Student: What surface does this minibinder cover on its target, a DNA-binding transcriptional regulator from Hyphomicrobiales?

The target is: MTESSPETYASDSRAIAARFAALSHPARIEILKHLSASSCCSCREVVDHLDLAQSTVSQHLKILVEAGLVRFEADRQRSRYAVDHAALAGVSGLLDQLVNSCCASR

The starting binder is: GPDMARGKALFQEFVPLDDEVAANKSDDADALRYILQLALEILEALGIEDQETISNLKRARANAGEDPKNANDAIDYMAFHFLDYFPIDWSNQ

Here is the predicted structure of the unmutated complex.
Amino acid sequence: MTESSPETYASDSRAIAARFAALSHPARIEILKHLSASSCCSCREVVDHLDLAQSTVSQHLKILVEAGLVRFEADRQRSRYAVDHAALAGVSGLLDQLVNSCCASR
Amino acid sequence: GPDMARGKALFQEFVPLDDEVAANKSDDADALRYILQLALEILEALGIEDQETISNLKRARANAGEDPKNANDAIDYMAFHFLDYFPIDWSNQ
């Protein structure tokens, strides 16, 4: 039995968990669905879609941007948010890798 | 260096005013100017000397009656970036 180093194991599991934690809120799922349908949006446009306060929506968008699932694009004071489609697709790959790792041995 | 206590107090005043303006879809120039003034004071308290950002905020404030959409855009931009200094608790989001 080969044991992974504590640093490597904890870092890999933490990175995976951080990506999934960003997705584990209904409002953030709805934000991603809305941004995917609209190519990009301002925070105000997202607020208009959701029944949430502006500051709450900003907080959710910050979480998604920090996780790398949403890009923040600024032109002077205009703020636009868009799904990072490669990053979002990468979450599916992380799940596949975990499943394959757990099921690879027979 | 930065006066984080003053910045936090100003931000705590900024947030509910921004929420109220957004909820009411307000184009009230006096309200927008006041919120933009708070943003400028937060930047000052944080010691942020980004002259492009400061200039854009001052222009947005001066023109809030003529261009309330631009004023709202500037407020939203600053609200998002102030979260870098006054972060939220991620545990219950």
């Amino acid at each position: 039995m080969t044991e992974s180093s504590p640093e490597t194991y904890a870092s890999d599991s933490r990175a995976i968990a951080a990506r999934f934690a960003a997705l584990s809120h209904p409002a953030r799922i709805e934000i991603l669905k809305h941004l995917s349908a609209s190519s990009c949006c301002s925070c105000r446009e997202v607020v208009d879609h959701l029944d949430l306060a502006q500051s709450t929506v900003s907080q959710h968008l910050k979480i998604l941007v920090e996780a790398g699932l949403v890009r923040f694009e600024a032109d002077r004071q205009r703020s636009r948010y868009a799904v990072d489609h490669a990053a979002l697709a990468g979450v599916s790959g992380l799940l596949d890798q975990l499943v394959n790792s757990c099921c690879a041995s027979r | 260096g930065p006066d984080m206590a003053r910045g936090k107090a100003l931000f705590q005043e900024f947030v509910p005013l921004d929420d109220e303006v957004a909820a009411n879809k307000s184009d009230d120039a006096d309200a927008l100017r006041y919120i933009l003034q708070l943003a400028l004071e937060i930047l000052e308290a944080l010691g942020i000397e980004d002259q492009e950002t400061i200039s854009n905020l001052k222009r947005a404030r001066a023109n809030a009656g003529e261009d309330p959409k631009n004023a709202n855009d500037a407020i939203d931009y600053m609200a998002f970036h102030f979260l870098d200094y006054f972060p939220i608790d991620w545990s219950n989001q």

Tutor: It covers a largely polar helical face and the neighbouring strands, where a hydrophobic patch lies among charged side chains. The structures, like every shift in binding, come from computation rather than measurement.

Student: Each trial is compared with the best design so far, the parent sequence. What does L83S+I88V do?

Tutor: Predicted affinity decreases. Binder Leu83, in helix 4, rests against target Ser58, Gln59 and Lys62, and Ile88 in the following loop also meets Gln59. The variant has no reliable pose. Smaller side chains may weaken that packing, but neither change can be blamed alone.

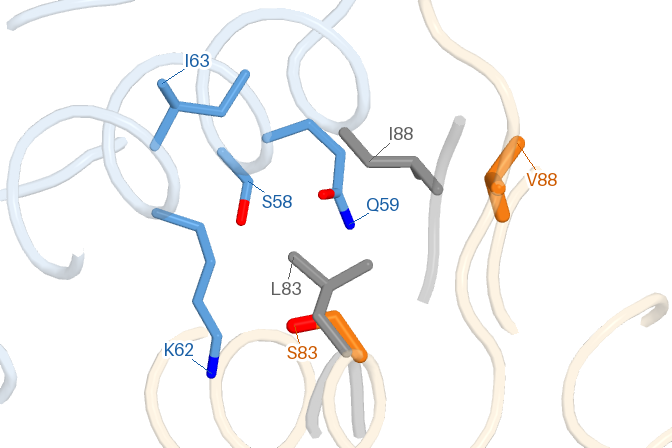
L83S+I88V near target Ser58, Gln59 and Lys62, with old side chains gray, new ones orange and target residues blue. In every panel, a dashed line is a polar contact in that particular model; the discussion ignores those that don't recur across predictions.

Student: And K69E, in helix 4?

Tutor: Predicted binding is essentially unchanged. Binder Lys69 sits near the like charge of target Arg78, whereas glutamate forms a salt bridge with it, and binder Asp73 also gains contact there. These favorable-looking contacts bring no clear benefit, so Lys69 stays.

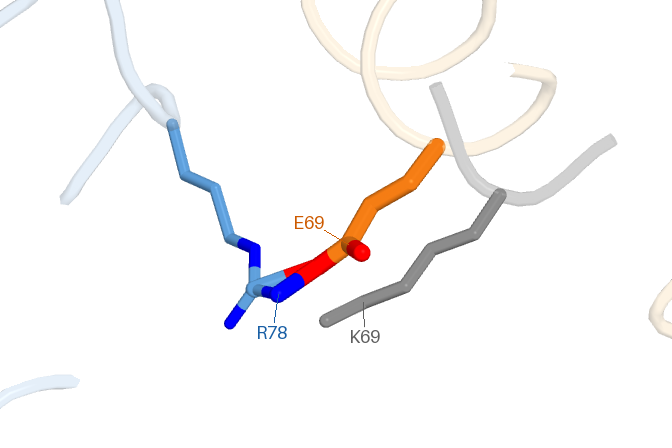
K69E beside target Arg78.

Student: What about D18T+D19Y, in helix 1?

Tutor: This variant is predicted to bind far more weakly. Binder Asp18 only grazes target Arg44 and Gln54, but Asp19 hydrogen-bonds to the backbone and side chain of target Ser55. Bulky tyrosine probably cannot reproduce that arrangement, though the changes come together and the new pose is uncertain.

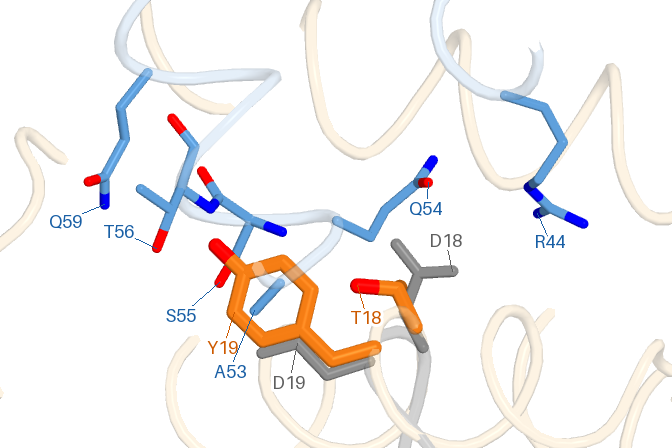
D18T+D19Y laid onto the parent's pose, near target Arg44, Gln54 and Ser55.

Student: How does I88R fare?

Tutor: Predicted binding is reduced. The binder's isoleucine lies against target Gln59, and with arginine no dependable pose emerges. A long, charged side chain may be a poor substitute for compact nonpolar packing.

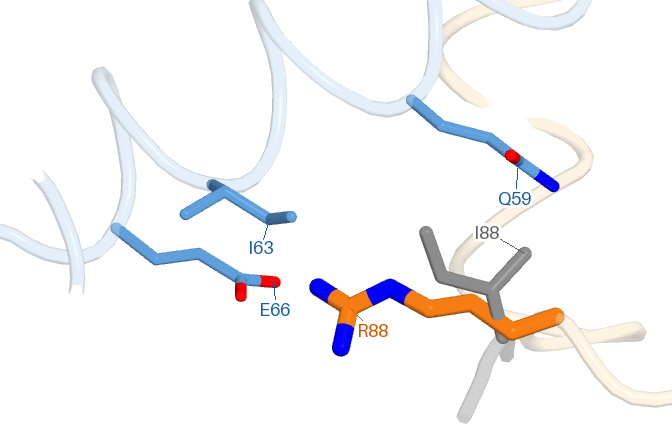
I88R with target Gln59, Ile63 and Glu66.

Student: What happens with F80I, in helix 4?

Tutor: Predicted affinity decreases sharply. Binder Phe80 nestles among target Leu61, Lys62, Val65, Phe72 and Tyr81, and its backbone hydrogen-bonds to Lys62. The variant cannot be placed confidently. Isoleucine is hydrophobic too, but presumably lacks the ring's reach and flat shape.

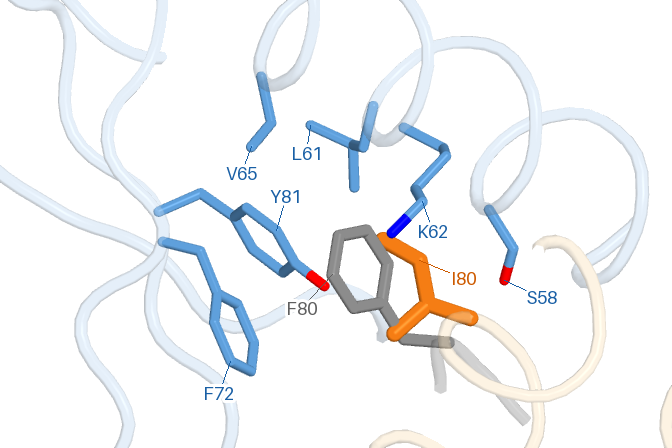
F80I among target Leu61, Val65, Phe72 and Tyr81.

Student: And F80E?

Tutor: Predicted binding is greatly reduced, with no trustworthy pose. Glutamate would put a charge in the ring's largely nonpolar pocket, where shedding water is likely to be costly.

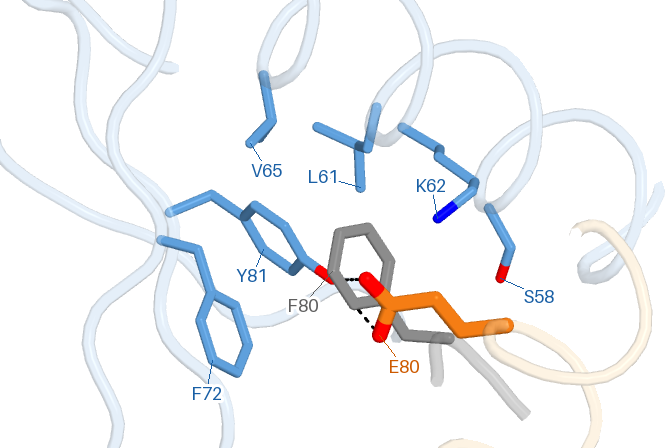
F80E among target Leu61, Lys62, Val65 and Phe72.

Student: What does A22K do in helix 1?

Tutor: Predicted affinity stays about level. Lysine touches target Gln54 just as alanine does. Salt bridges from binder Lys25 to target Asp48 and binder Asp76 to target Arg44 disappear, at no evident net cost. The parent sequence keeps Ala22.

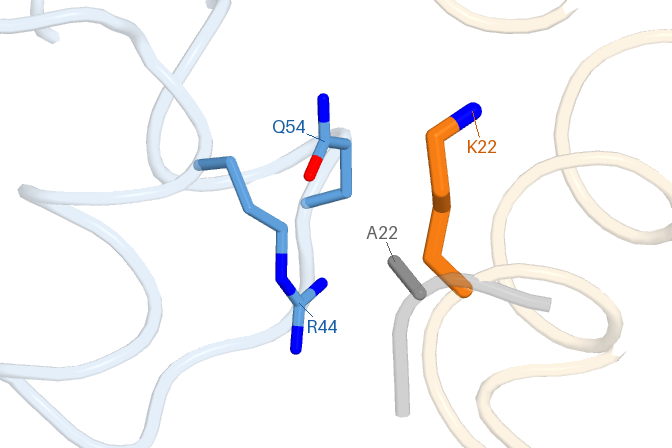
A22K near target Arg44 and Gln54.

Student: How about F80Q?

Tutor: The variant is predicted to bind more weakly, and its pose is unresolved. Glutamine probably cannot replace the ring's packing in the target pocket. The contacts do not explain why it costs less than isoleucine.

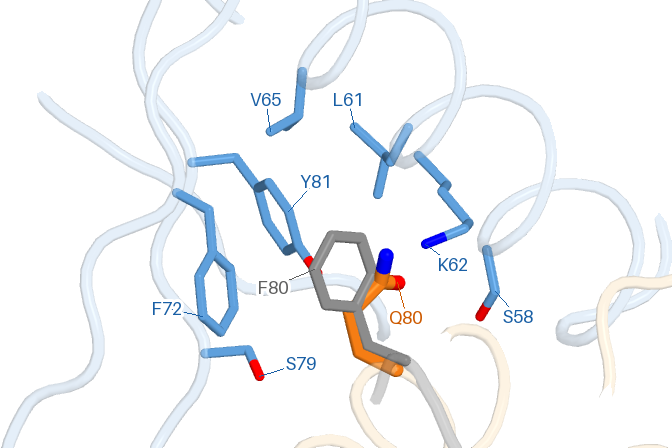
F80Q with target Leu61, Val65, Phe72 and Tyr81.

Student: What follows from Y77P+H81R, in helix 4?

Tutor: Predicted affinity decreases. Binder Tyr77 lies across target Phe72, Ala74 and Gln77, and binder His81 also meets Phe72. No convincing pose remains. Proline may distort the helix, and both rings are lost, but this trial cannot separate those effects.

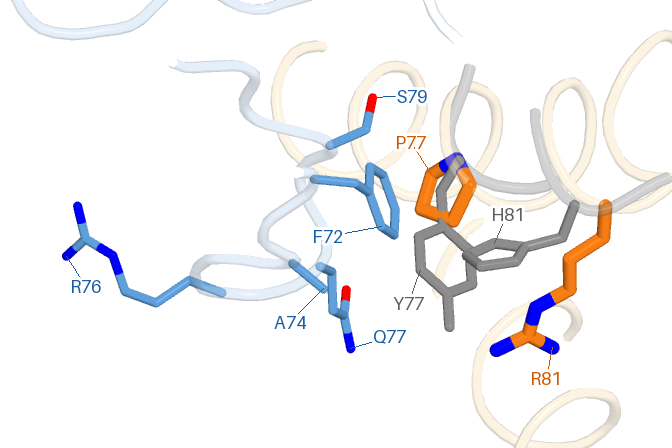
Y77P+H81R facing target Phe72, Ala74 and Gln77.

Student: And F80Y?

Tutor: Predicted binding is about the same. Tyrosine keeps contact with target Lys62, Phe72 and Tyr81 but loses Leu61, Val65 and the backbone hydrogen bond, while binder Asp73 now reaches target Arg78. An aromatic ring seems to be what this pocket needs. Phe80 is retained.

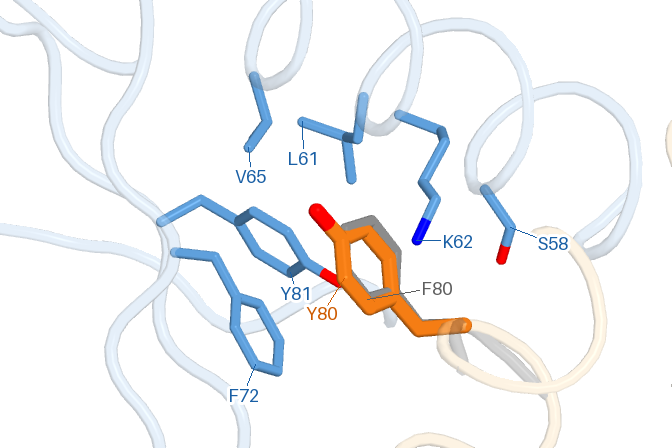
F80Y among target Lys62, Phe72 and Tyr81.

Student: What does R59E, in helix 3, do?

Tutor: Predicted affinity increases greatly, and this variant becomes the parent sequence. Neither side chain touches the target consistently here, so contacts do not explain the gain. One possibility is that replacing positive charge with negative suits the target's arginine-rich surface at a distance.

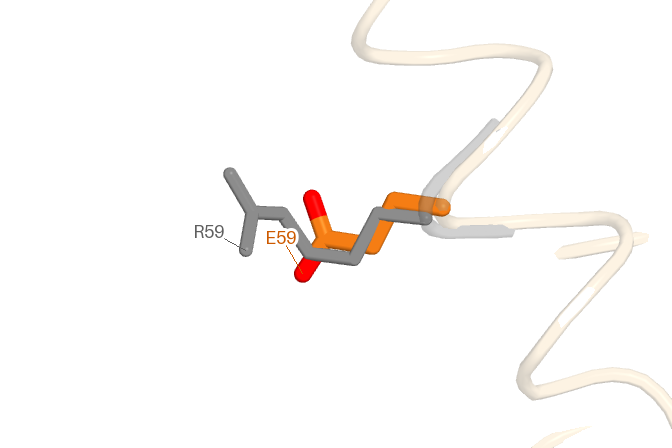
R59E, with no target residue close enough to be drawn.

Student: On that background, what about D19K?

Tutor: Predicted binding is severely reduced. In the parent sequence, binder Asp19 hydrogen-bonds to the target backbone at Gln54 and Ser55, and to the Ser55 side chain. The lysine variant has no reliable pose. Together with the tyrosine-containing variant, this suggests a need for a short hydrogen-bond acceptor.

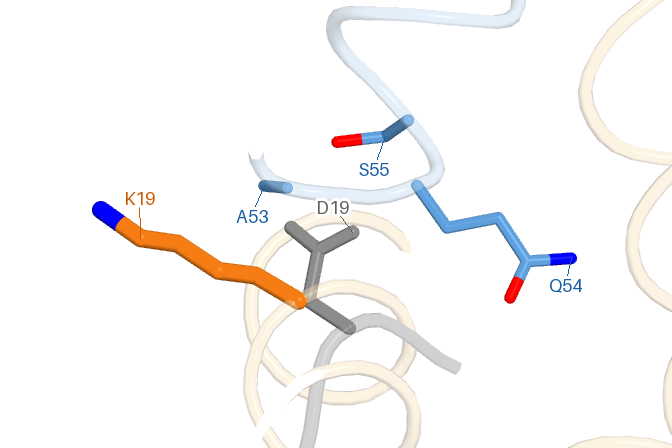
D19K beside target Ala53, Gln54 and Ser55.

Student: How does D18G+N70D compare?

Tutor: It is predicted to bind more tightly, and both changes carry forward. Binder Gly18 merely brushes target Gln54. In helix 4, Asp70 keeps asparagine's hydrogen bonding to target Gln77, adding a backbone bond there and a salt bridge to target Arg76. Binder Glu59 now pairs with Arg76 too, and binder Asn56 leans on it. Binder Asp76 packs against target Arg44 but loses its hydrogen bond to Gln54. Acids gathering around Arg76 plausibly help, although neither change is tested alone.

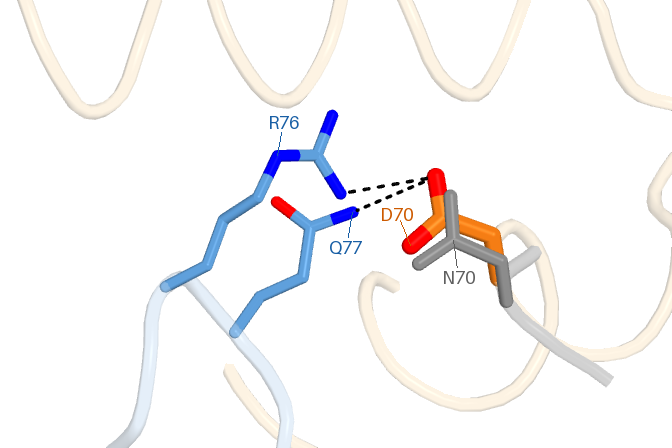
N70D with target Arg76 and Gln77.

Student: And K69R?

Tutor: Predicted affinity hardly moves. Binder Lys69 is close to target Arg78, while arginine keeps the positive charge and finds no lasting contact. The position appears tolerant, and the parent sequence stands.

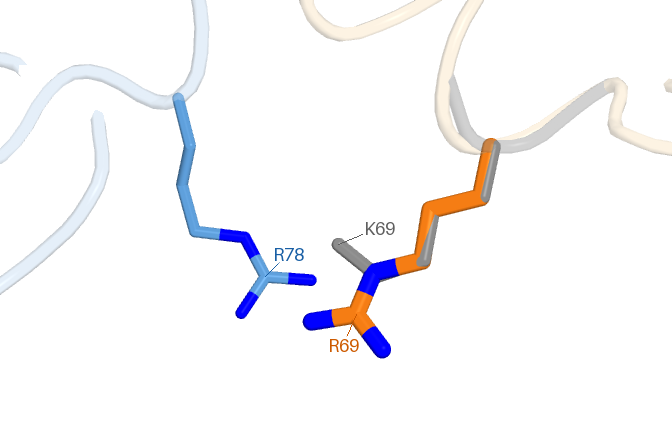
K69R near target Arg78.

Student: What about W90V, in the binder's terminal loop?

Tutor: Predicted binding is improved, so Val90 joins the parent sequence. Tryptophan lies against target Gln59, His60 and Ile63. Valine instead meets Thr56, Gln59 and His60, and its backbone hydrogen-bonds to target His25. Backbone bonds also form from binder Ile88 to target Gln59 and binder Ser91 to His25. Binder Asp76 regains its bond to target Gln54, while binder Asp19 loses its own. The smaller side chain may let the loop settle closer.

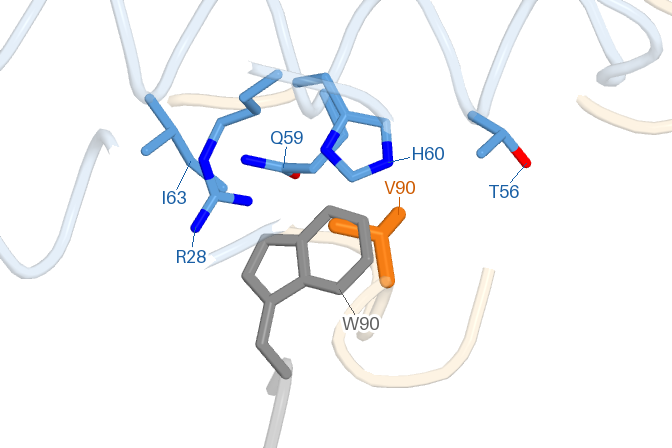
W90V, with the old binder laid onto the new pose, near target Thr56, Gln59, His60 and Ile63.

Student: What does N56D do in helix 3?

Tutor: It leaves predicted binding effectively unchanged. Binder Asn56 touches target Arg76 and Gln77, and aspartate keeps the Gln77 contact while forming a salt bridge with Arg76. Another acid may be redundant beside binder Glu59 and Asp70. Asn56 stays.

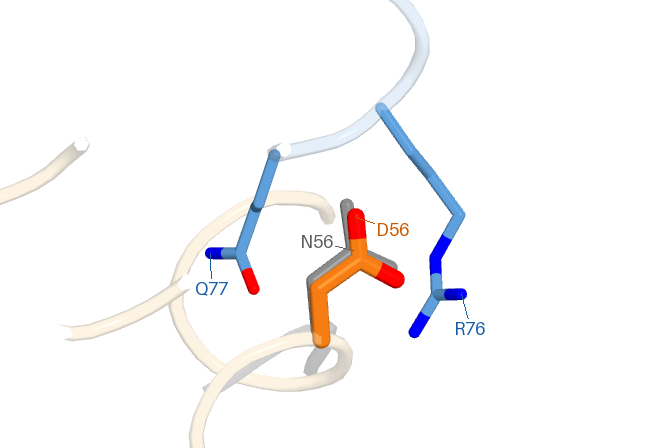
N56D beside target Arg76 and Gln77.

Student: Which design ranks best overall?

Tutor: The one carrying D18G+R59E+N70D+W90V. It has a confidently modelled interface and is predicted to bind far more tightly than the start.

Its sequence is: GPDMARGKALFQEFVPLGDEVAANKSDDADALRYILQLALEILEALGIEDQETISNLKEARANAGEDPKDANDAIDYMAFHFLDYFPIDVSNQ

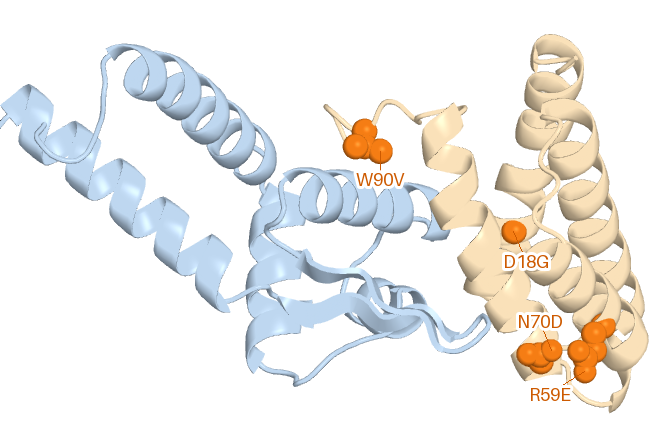
The final complex, with the target pale blue, the binder pale orange and side chains that differ from the start as orange spheres.

Student: So what does this target want from a binder?

Tutor: The predictions favor an aromatic ring at binder position 80 for the hydrophobic pocket, and aspartate at 19 for target Ser55. They support keeping the packing of binder Ile88 and, on evidence from paired changes only, Tyr77, His81 and Leu83. They also favor glutamate at 59 and probably aspartate at 70, both near target Arg76, and compact valine at 90, where the loop backbone meets target His25.

They argue against aliphatic or polar nonaromatic residues at 80, long or bulky ones at 19, and arginine at 88. Extra salt bridges from positions 56 or 69 bring no clear predicted gain, so an added contact does not by itself make a better design.